Tuning a minibinder against a YARHG domain

The target is a YARHG domain-containing protein from a Gammaproteobacteria bacterium.

Target sequence: MNIPISVSECEQIGRFHYLLASGHYNGDGQMTAVEKKEFFIDARHWFERAYVYGGSDFSRRYTKICEEHIAELNKKCRPAPALYAVQTNA

Starting binder: QKTALEEAIDVVRIIKSRLKALKDDDDEDAKAEKKQLRKDLRQIKRFIRSLAERGGGDVSEDILDFVRRVL

The predicted pose of the binder on its target:
């Protein structure tokens, strides 16, 4: 019978990916937006498991923070909507 | 004071320990966790290898041997 992964282990893995994605370890100039996004996705996964598995409020907050980073990076990885075509009076 | 390489190695140890603990567990949640752990391991191995190749002039032989074993 194998023991479920601990909250602490989940958070350690998540924290590492979060700090890697943030440029903490290797600086911002070495990663593309796609690479940062992948690392935030992995961080989010582990923080989400720590919250779901063990009820960690710390990890719930960081799950949301990772989601915000991912959403921001998705804008950089996709063409922006045609904002100049906003027709407030047209 | 830990370096990025030292922190990465610590996380690799956690991942390998969890993969070992899940070796006999084929439950759906365990299978998904193993898949994620293997993905994370590949990503961290690539990061460590990049550090060793680009700026690891003072990287110890033990760390280089660890990178070789993990790959």
């Amino acid at each position: 019978m194998n023991i479920p992964i601990s909250v602490s282990e989940c958070e350690q893995i998540g924290r590492f990916h979060y700090l890697l994605a943030s440029g903490h370890y290797n600086g911002d100039g070495q990663m593309t937006a796609v690479e940062k996004k992948e690392f935030f996705i992995d961080a989010r996964h582990w923080f989400e498991r720590a919250y779901v598995y063990g009820g960690s409020d710390f990890s719930r907050r960081y799950t949301k923070i990772c989601e915000e980073h991912i959403a921001e990076l998705n804008k950089k990885c996709r063409p922006a909507p045609a904002l100049y075509a906003v027709q407030t009076n047209a | 004071q830990k370096t990025a390489l030292e922190e990465a190695i610590d996380v690799v140890r956690i991942i390998k320990s969890r993969l070992k603990a899940l070796k006999d567990d084929d439950d759906e949640d365990a299978k998904a966790e193993k898949k994620q752990l293997r993905k994370d391991l590949r990503q961290i191995k690539r990061f460590i290898r990049s550090l060793a190749e680009r700026g690891g002039g003072d990287v110890s032989e033990d760390i280089l041997d660890f990178v070789r074993r993990v790959l």

All structures and changes in binding described here come from computation, and none has been checked by measurement.

What does Glu7→Leu/Leu37→Ile do to the starting binder? Glu7, in the first helix, hydrogen-bonds to and rests against the target's Tyr25, while Leu37, in the second, lies against the target's Trp46. Predicted affinity decreases, so the starting design remains the parent. Leu7 turns toward the target's Gln12, Arg15 and Phe16, and Ile37 finds no lasting contact. Its branched shape may reach the tryptophan poorly, though either substitution could be responsible.

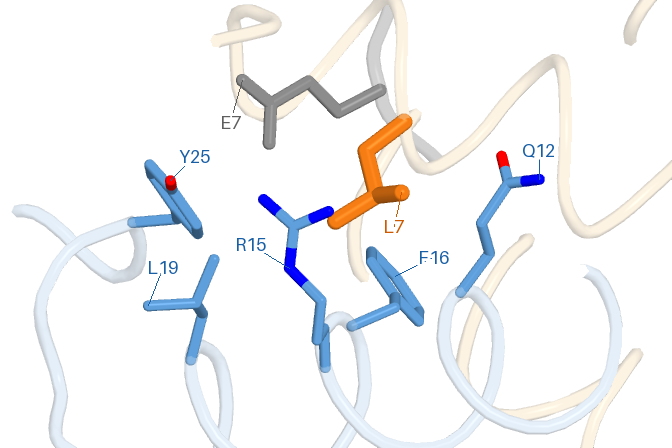
Glu7→Leu beside the target's Gln12, Arg15, Phe16 and Tyr25, with the old side chain gray, the new one orange and target residues blue. In every panel, a dashed line is a polar contact in that particular model; only those that persist from model to model count as bonds in the text.

How does Glu7→Phe fare on its own? An aromatic ring replaces the same partner of the target's Tyr25. The substitution is predicted to be neutral and is not kept. Like leucine, Phe7 settles against the target's Gln12, Arg15 and Phe16, and this new packing may offset the lost hydrogen bond.

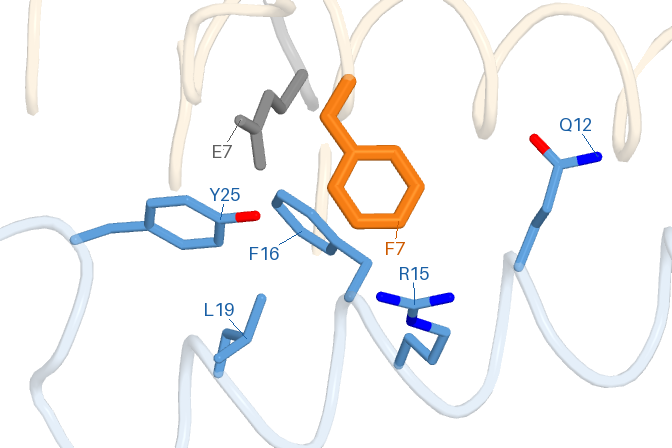
Glu7→Phe with the target's Gln12, Arg15, Phe16 and Tyr25.

What happens with Ile15→Lys/Arg18→Glu, further along the first helix? Ile15 only grazes the target's Ile13, whereas Arg18 lies against the target's Ile5 and hydrogen-bonds to the backbone of its Ile3. Predicted binding is weaker, and the pair is dropped. The complex cannot be modelled reliably, so the new contacts are unknown and neither substitution can be singled out.

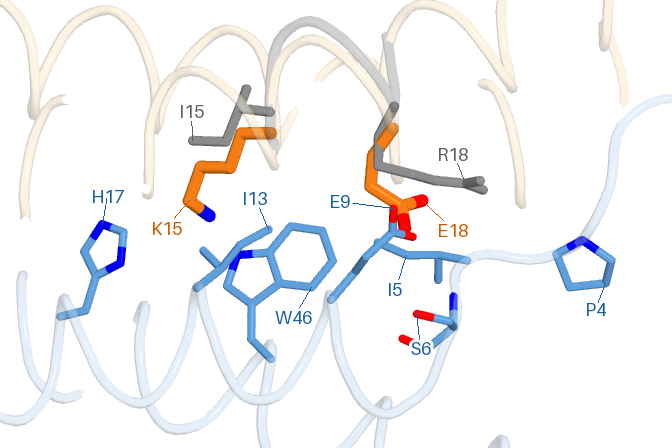
Ile15→Lys/Arg18→Glu laid onto the parent's pose, near the target's Ile5, Glu9 and Ile13.

What about leucine at two sites, Glu7→Leu/Arg18→Leu? The original residues hydrogen-bond to the target's Tyr25 and Ile3 backbone, respectively. Predicted affinity holds steady, and the parent stays. Leu7 again meets the target's Gln12, Arg15 and Phe16, and Leu18 nestles against its Ile3 and Ile5. Nonpolar packing seems to compensate, even as the binder's Gln36 and Lys39 let go of the target's Asp42. With Leu7 tolerated here, Ile37 becomes the likelier cause of the earlier decline.

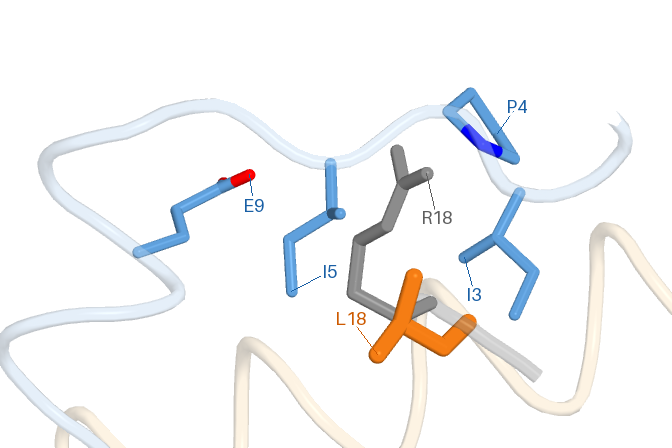
Arg18→Leu with the target's Ile3, Pro4, Ile5 and Glu9.

How does the second helix respond to Asp40→Ser? Asp40 touches the target's His17 and Trp46 and hydrogen-bonds to the tryptophan, with the target's Asp42 close by. Predicted affinity rises, and this variant becomes the parent. Ser40 retains the hydrogen bond to Trp46. The likely benefit is that a small, neutral hydroxyl does that job without holding one negative charge beside another.

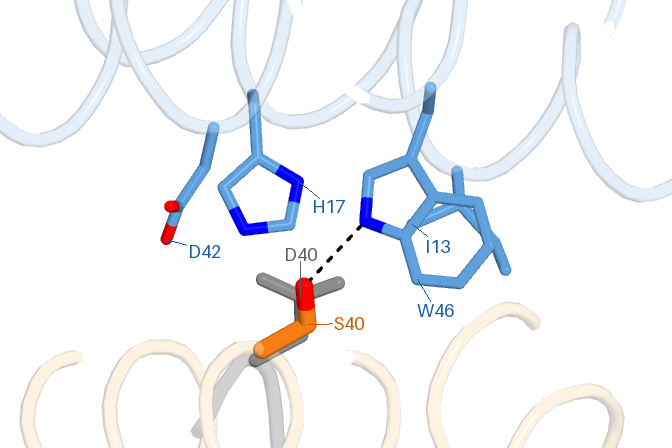
Asp40→Ser with the target's His17, Asp42 and Trp46.

What follows from Glu33→Ala, earlier in that helix? In the parent, Glu33 forms a salt bridge with the target's Arg49. The substitution is predicted to be beneficial and is carried forward. Ala33 tucks against the target's Pro4 and Ile5, and the binder's Leu22 and Asp29 also reach Pro4. Asp29 takes over the bridge to Arg49, although the binder's Glu7 loses its hydrogen bond to the target's Tyr25. A small side chain probably lets this nonpolar loop come closer while a neighbor supplies the charge.

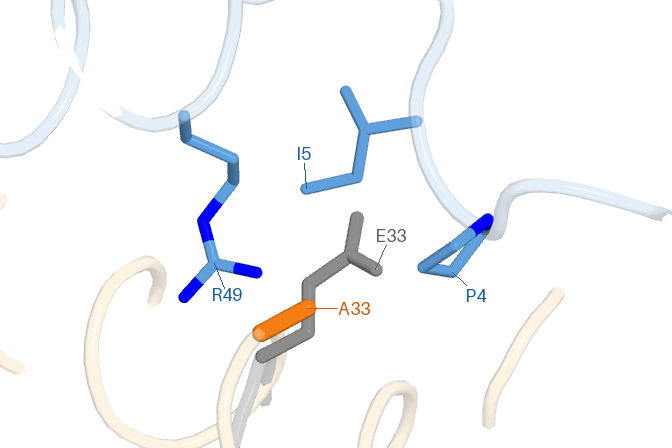
Glu33→Ala with the target's Pro4, Ile5 and Arg49.

What is the effect of shortening two side chains with Glu7→Asp/Ile44→Val? Glu7 now rests on the target's Phe16 and Tyr25, and Ile44, in the second helix, on its Phe16 and His17. Predicted affinity falls, and the parent is retained. Asp7 hydrogen-bonds to Tyr25, but Val44 reaches only Phe16, and the binder's Asp29 loses the target's Pro4, Arg49 and Tyr53. Looser packing at position 44 is plausible, though the pair leaves the cause open.

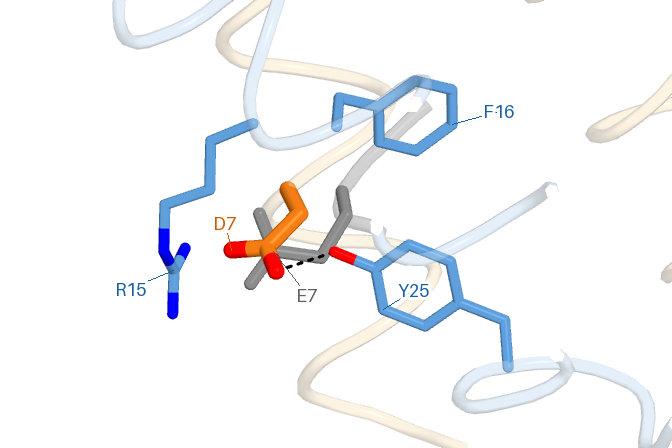
Glu7→Asp with the target's Arg15, Phe16 and Tyr25.

What does Arg18→Glu do by itself? In this parent, Arg18 lies against the target's Ile5 and forms a salt bridge with its Glu9. Predicted binding is much weaker, and the variant is discarded. Glu18 touches the same residues but puts a negative charge next to Glu9, and the binder's Ile15 slips off the target's Ile13. Since leucine was tolerated here in an earlier pair, repulsion is a likelier explanation than the mere absence of arginine.

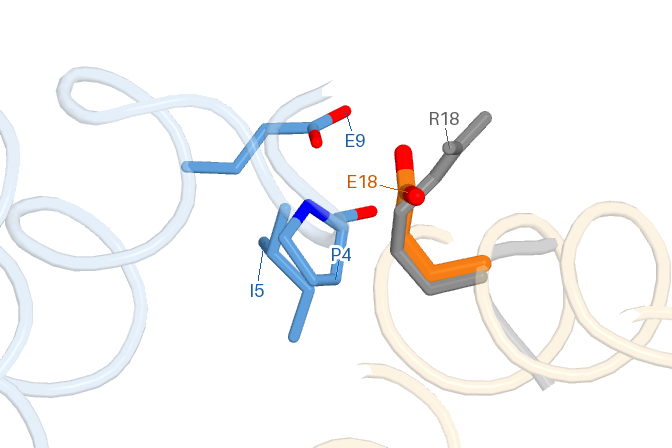
Arg18→Glu with the target's Pro4, Ile5 and Glu9.

Does Ala32→Glu make a difference? Ala32 sits on the second helix, just brushing the target's Arg49. Predicted affinity is essentially unchanged, so alanine stays. Despite its opposite charge, Glu32 hardly engages the arginine, and the binder's Arg46 loses a salt bridge to the target's Glu38. Position 32 seems too peripheral to offer a useful charge pair.

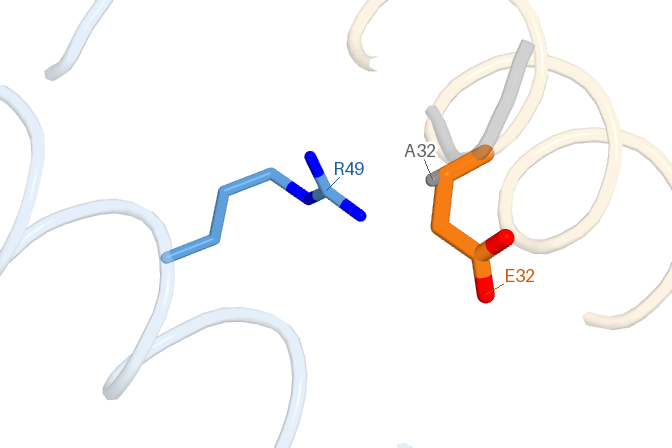
Ala32→Glu with the target's Arg49.

What comes of changing both helices with Arg18→Leu/Gln43→His? Arg18 touches the target's Ile5 and pairs with its Glu9. Gln43 lies against the target's Phe39 and Asp42 and hydrogen-bonds to the backbone of its Glu38. Predicted affinity increases, making this the new parent. Leu18 keeps the Ile5 contact, while His43 rests on Glu38 and Phe39 and hydrogen-bonds to Asp42. The binder's Ala4 gains a backbone hydrogen bond to the target's Asn26, though the first helix sheds contacts with the target's Glu9 and Ile13. The binder may be better seated overall, but the credit belongs to the pair.

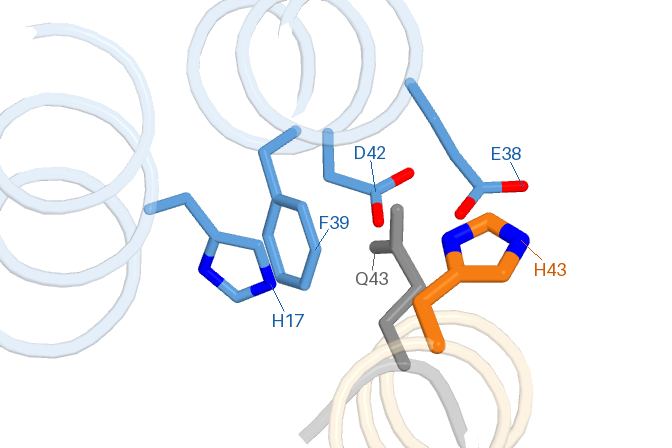
Gln43→His with the target's His17, Glu38, Phe39 and Asp42.

How does Ile44→Val behave alone? Ile44 now sits against the target's Phe16 and Phe39. The substitution is predicted to be deleterious and is set aside. Val44 touches both rings, but the binder's Ala4 loses the target's Asn26 and Asp28, and its Ala33 leaves the target's Pro4. With one carbon fewer, valine probably fills this aromatic patch less well, which may also account for some of the decline with Glu7→Asp/Ile44→Val.

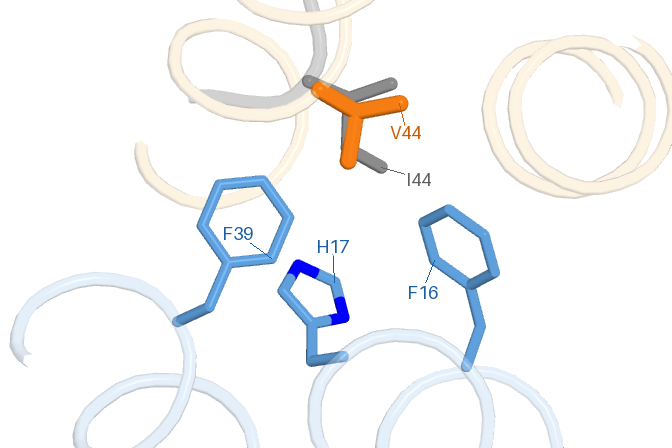
Ile44→Val with the target's Phe16, His17 and Phe39.

What does Ala32→Glu do in the current parent? Ala32 is still at the margin of the target's Arg49. Once more, predicted binding is about the same, and the substitution is not adopted. Glu32 makes only glancing contact, while the binder's Gln36 loses hydrogen bonds to the target's Arg49 and His45 backbone. Opposite charges apparently need a closer fit than this position allows.

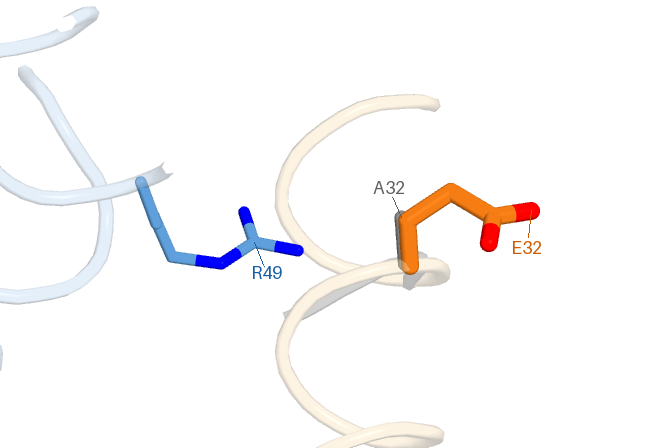
Ala32→Glu in the updated parent, with the target's Arg49.

Does it matter if Asp25→Asn removes a charge from the loop between the helices? Asp25 has no persistent contact with the target in this parent. The change is predicted to be neutral and is left out. Asn25 is equally detached, so its charge probably counts for little at the interface.

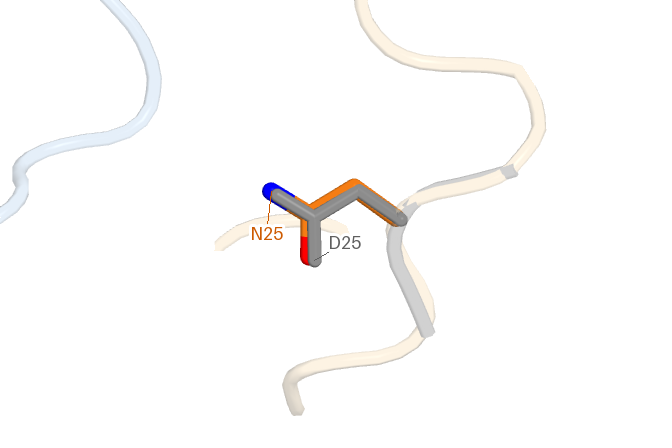
Asp25→Asn, with no target residue near enough to be drawn.

What about the conservative pair Lys2→Arg/Ile14→Leu? Lys2, near the binder's N-terminus, skims the target's Tyr25, and Ile14, in the first helix, lies against its Gln12 and Ile13. Predicted affinity barely moves, and the parent stands. Arg2 remains marginal, and Leu14 keeps both contacts while adding the target's Glu9. The binder's Ala4 loses the target's Asn26 and Asp28, so gains and losses may cancel.

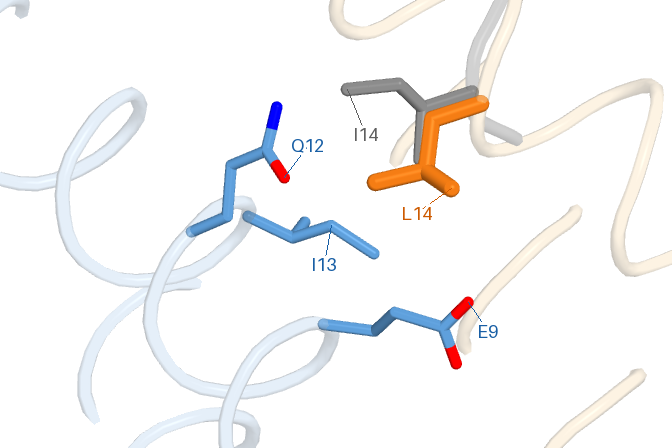
Ile14→Leu with the target's Glu9, Gln12 and Ile13.

How does Leu22→Phe play out at the end of the first helix? Leu22 rests on the target's Pro4. Predicted affinity decreases, so leucine is kept. Phe22 reaches both Pro4 and Ile5 of the target, but the binder's Leu18 loses Ile5 and its Asp29 stops packing against the target's Tyr53. The larger ring seems to gain contact at its neighbors' expense.

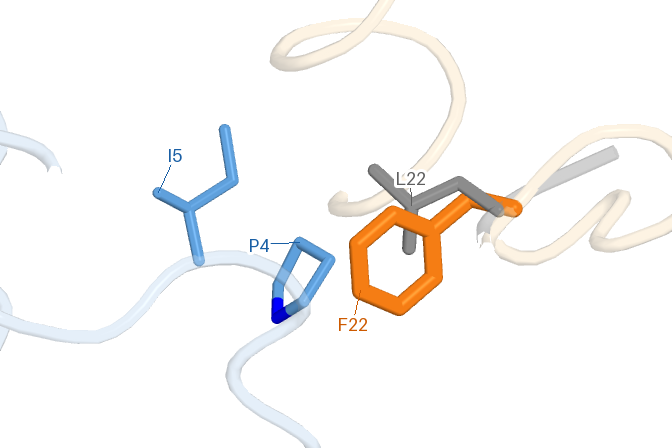
Leu22→Phe with the target's Pro4 and Ile5.

What happens with Val11→Ser, in the middle of that helix? Val11 sits against the target's Phe16. Predicted affinity falls sharply, and the variant is rejected. Ser11 still touches the ring, but a small polar side chain is probably a poor cover for this hydrophobic surface. The effects spread as well: the binder's Ala4, Leu18 and Asp29 lose interactions with the target's Asn26, Ile5 and Arg49, respectively.

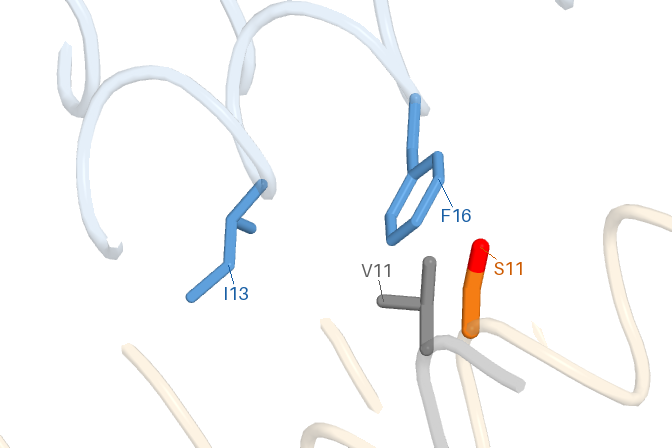
Val11→Ser with the target's Ile13 and Phe16.

What does His43→Asn change? His43 lies against the target's Glu38 and Phe39 and hydrogen-bonds to its Asp42. Predicted binding is much the same, and histidine stays. Asn43 preserves the Phe39 contact and the bond to Asp42, while nearby hydrogen bonds rearrange. This suggests that a polar partner for Asp42 matters more than the histidine ring itself.

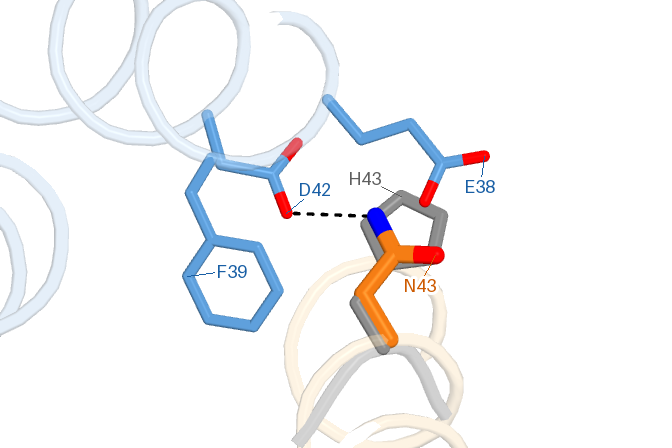
His43→Asn with the target's Glu38, Phe39 and Asp42.

How does the first helix take Ala8→Ile? Ala8 is another of the binder residues touching the target's Phe16. Predicted binding is weaker, and the parent is unchanged. Ile8 contacts the same ring, and the binder's Leu51 and Arg54 pick up the target's Gln30. However, the binder's Ala4 leaves the target's Asn26 and Asp28, and its Lys39 loses the salt bridge to the target's Asp42. The added bulk may push the helix out of position.

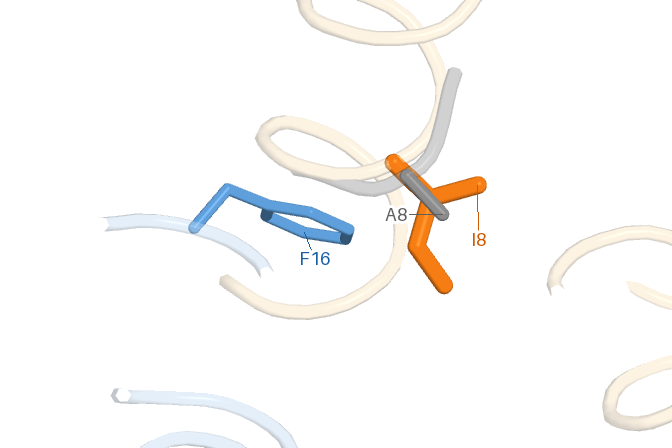
Ala8→Ile with the target's Phe16.

What is the result of Ile44→Thr? The parent's isoleucine spans the target's Phe16 and Phe39. This substitution is predicted to be deleterious and is not taken up. Thr44 holds only Phe16, and the binder shifts, gaining contacts with the target's Glu9 and Ile13 while losing those between its Ala4 and the target's Asn26 and Asp28. Threonine, like valine, is probably too small for the site, and it also brings a hydroxyl to a nonpolar surface.

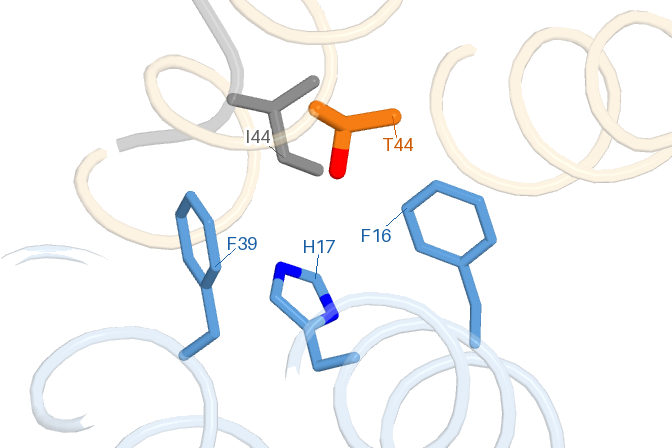
Ile44→Thr with the target's Phe16, His17 and Phe39.

The best design overall carries Arg18→Leu/Glu33→Ala/Asp40→Ser/Gln43→His. Its predicted binding is far stronger than that of the starting binder, and its interface is modelled with confidence.

Final binder: QKTALEEAIDVVRIIKSLLKALKDDDDEDAKAAKKQLRKSLRHIKRFIRSLAERGGGDVSEDILDFVRRVL

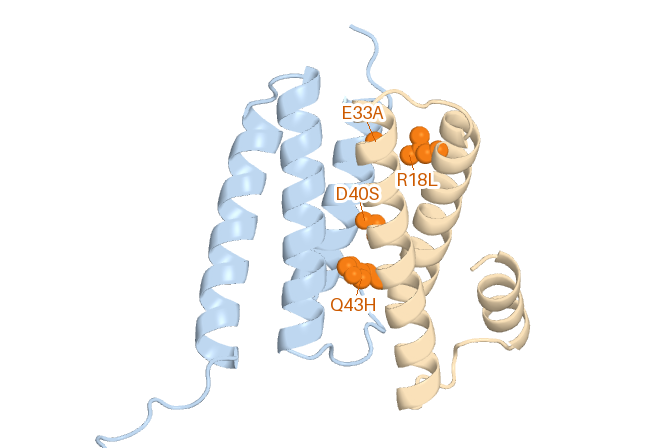
The final complex, with the target pale blue, the binder pale orange and the side chains that differ from the start shown as orange spheres.

The predictions favor closely fitted nonpolar side chains around the target's Phe16 and Phe39: a small alanine at binder position 8, valine at 11 and isoleucine at 44, with the binder's Phe47 packing alongside. Around the target's Pro4 and Ile5, they favor alanine at binder position 33 and leucine at 22, with leucine also accommodated at 18. The binder's Leu37, against the target's Ile5 and Trp46, appears worth keeping.

Near the target's Asp42, the predictions favor uncharged polar residues: serine at binder position 40, bonded to the target's His17 and Trp46, and histidine or asparagine at 43. The modelled salt bridges join the binder's Asp29, Lys39, Arg46 and Arg54 to the target's Arg49, Asp42, Glu38 and Glu35, respectively, though none of these binder residues was varied. Binder positions 2, 7, 14, 25 and 32 look more forgiving. What the predictions disfavor is an acidic side chain at binder position 18 or 40, extra bulk at 8 or 22, and a smaller or more polar residue at 11 or 44.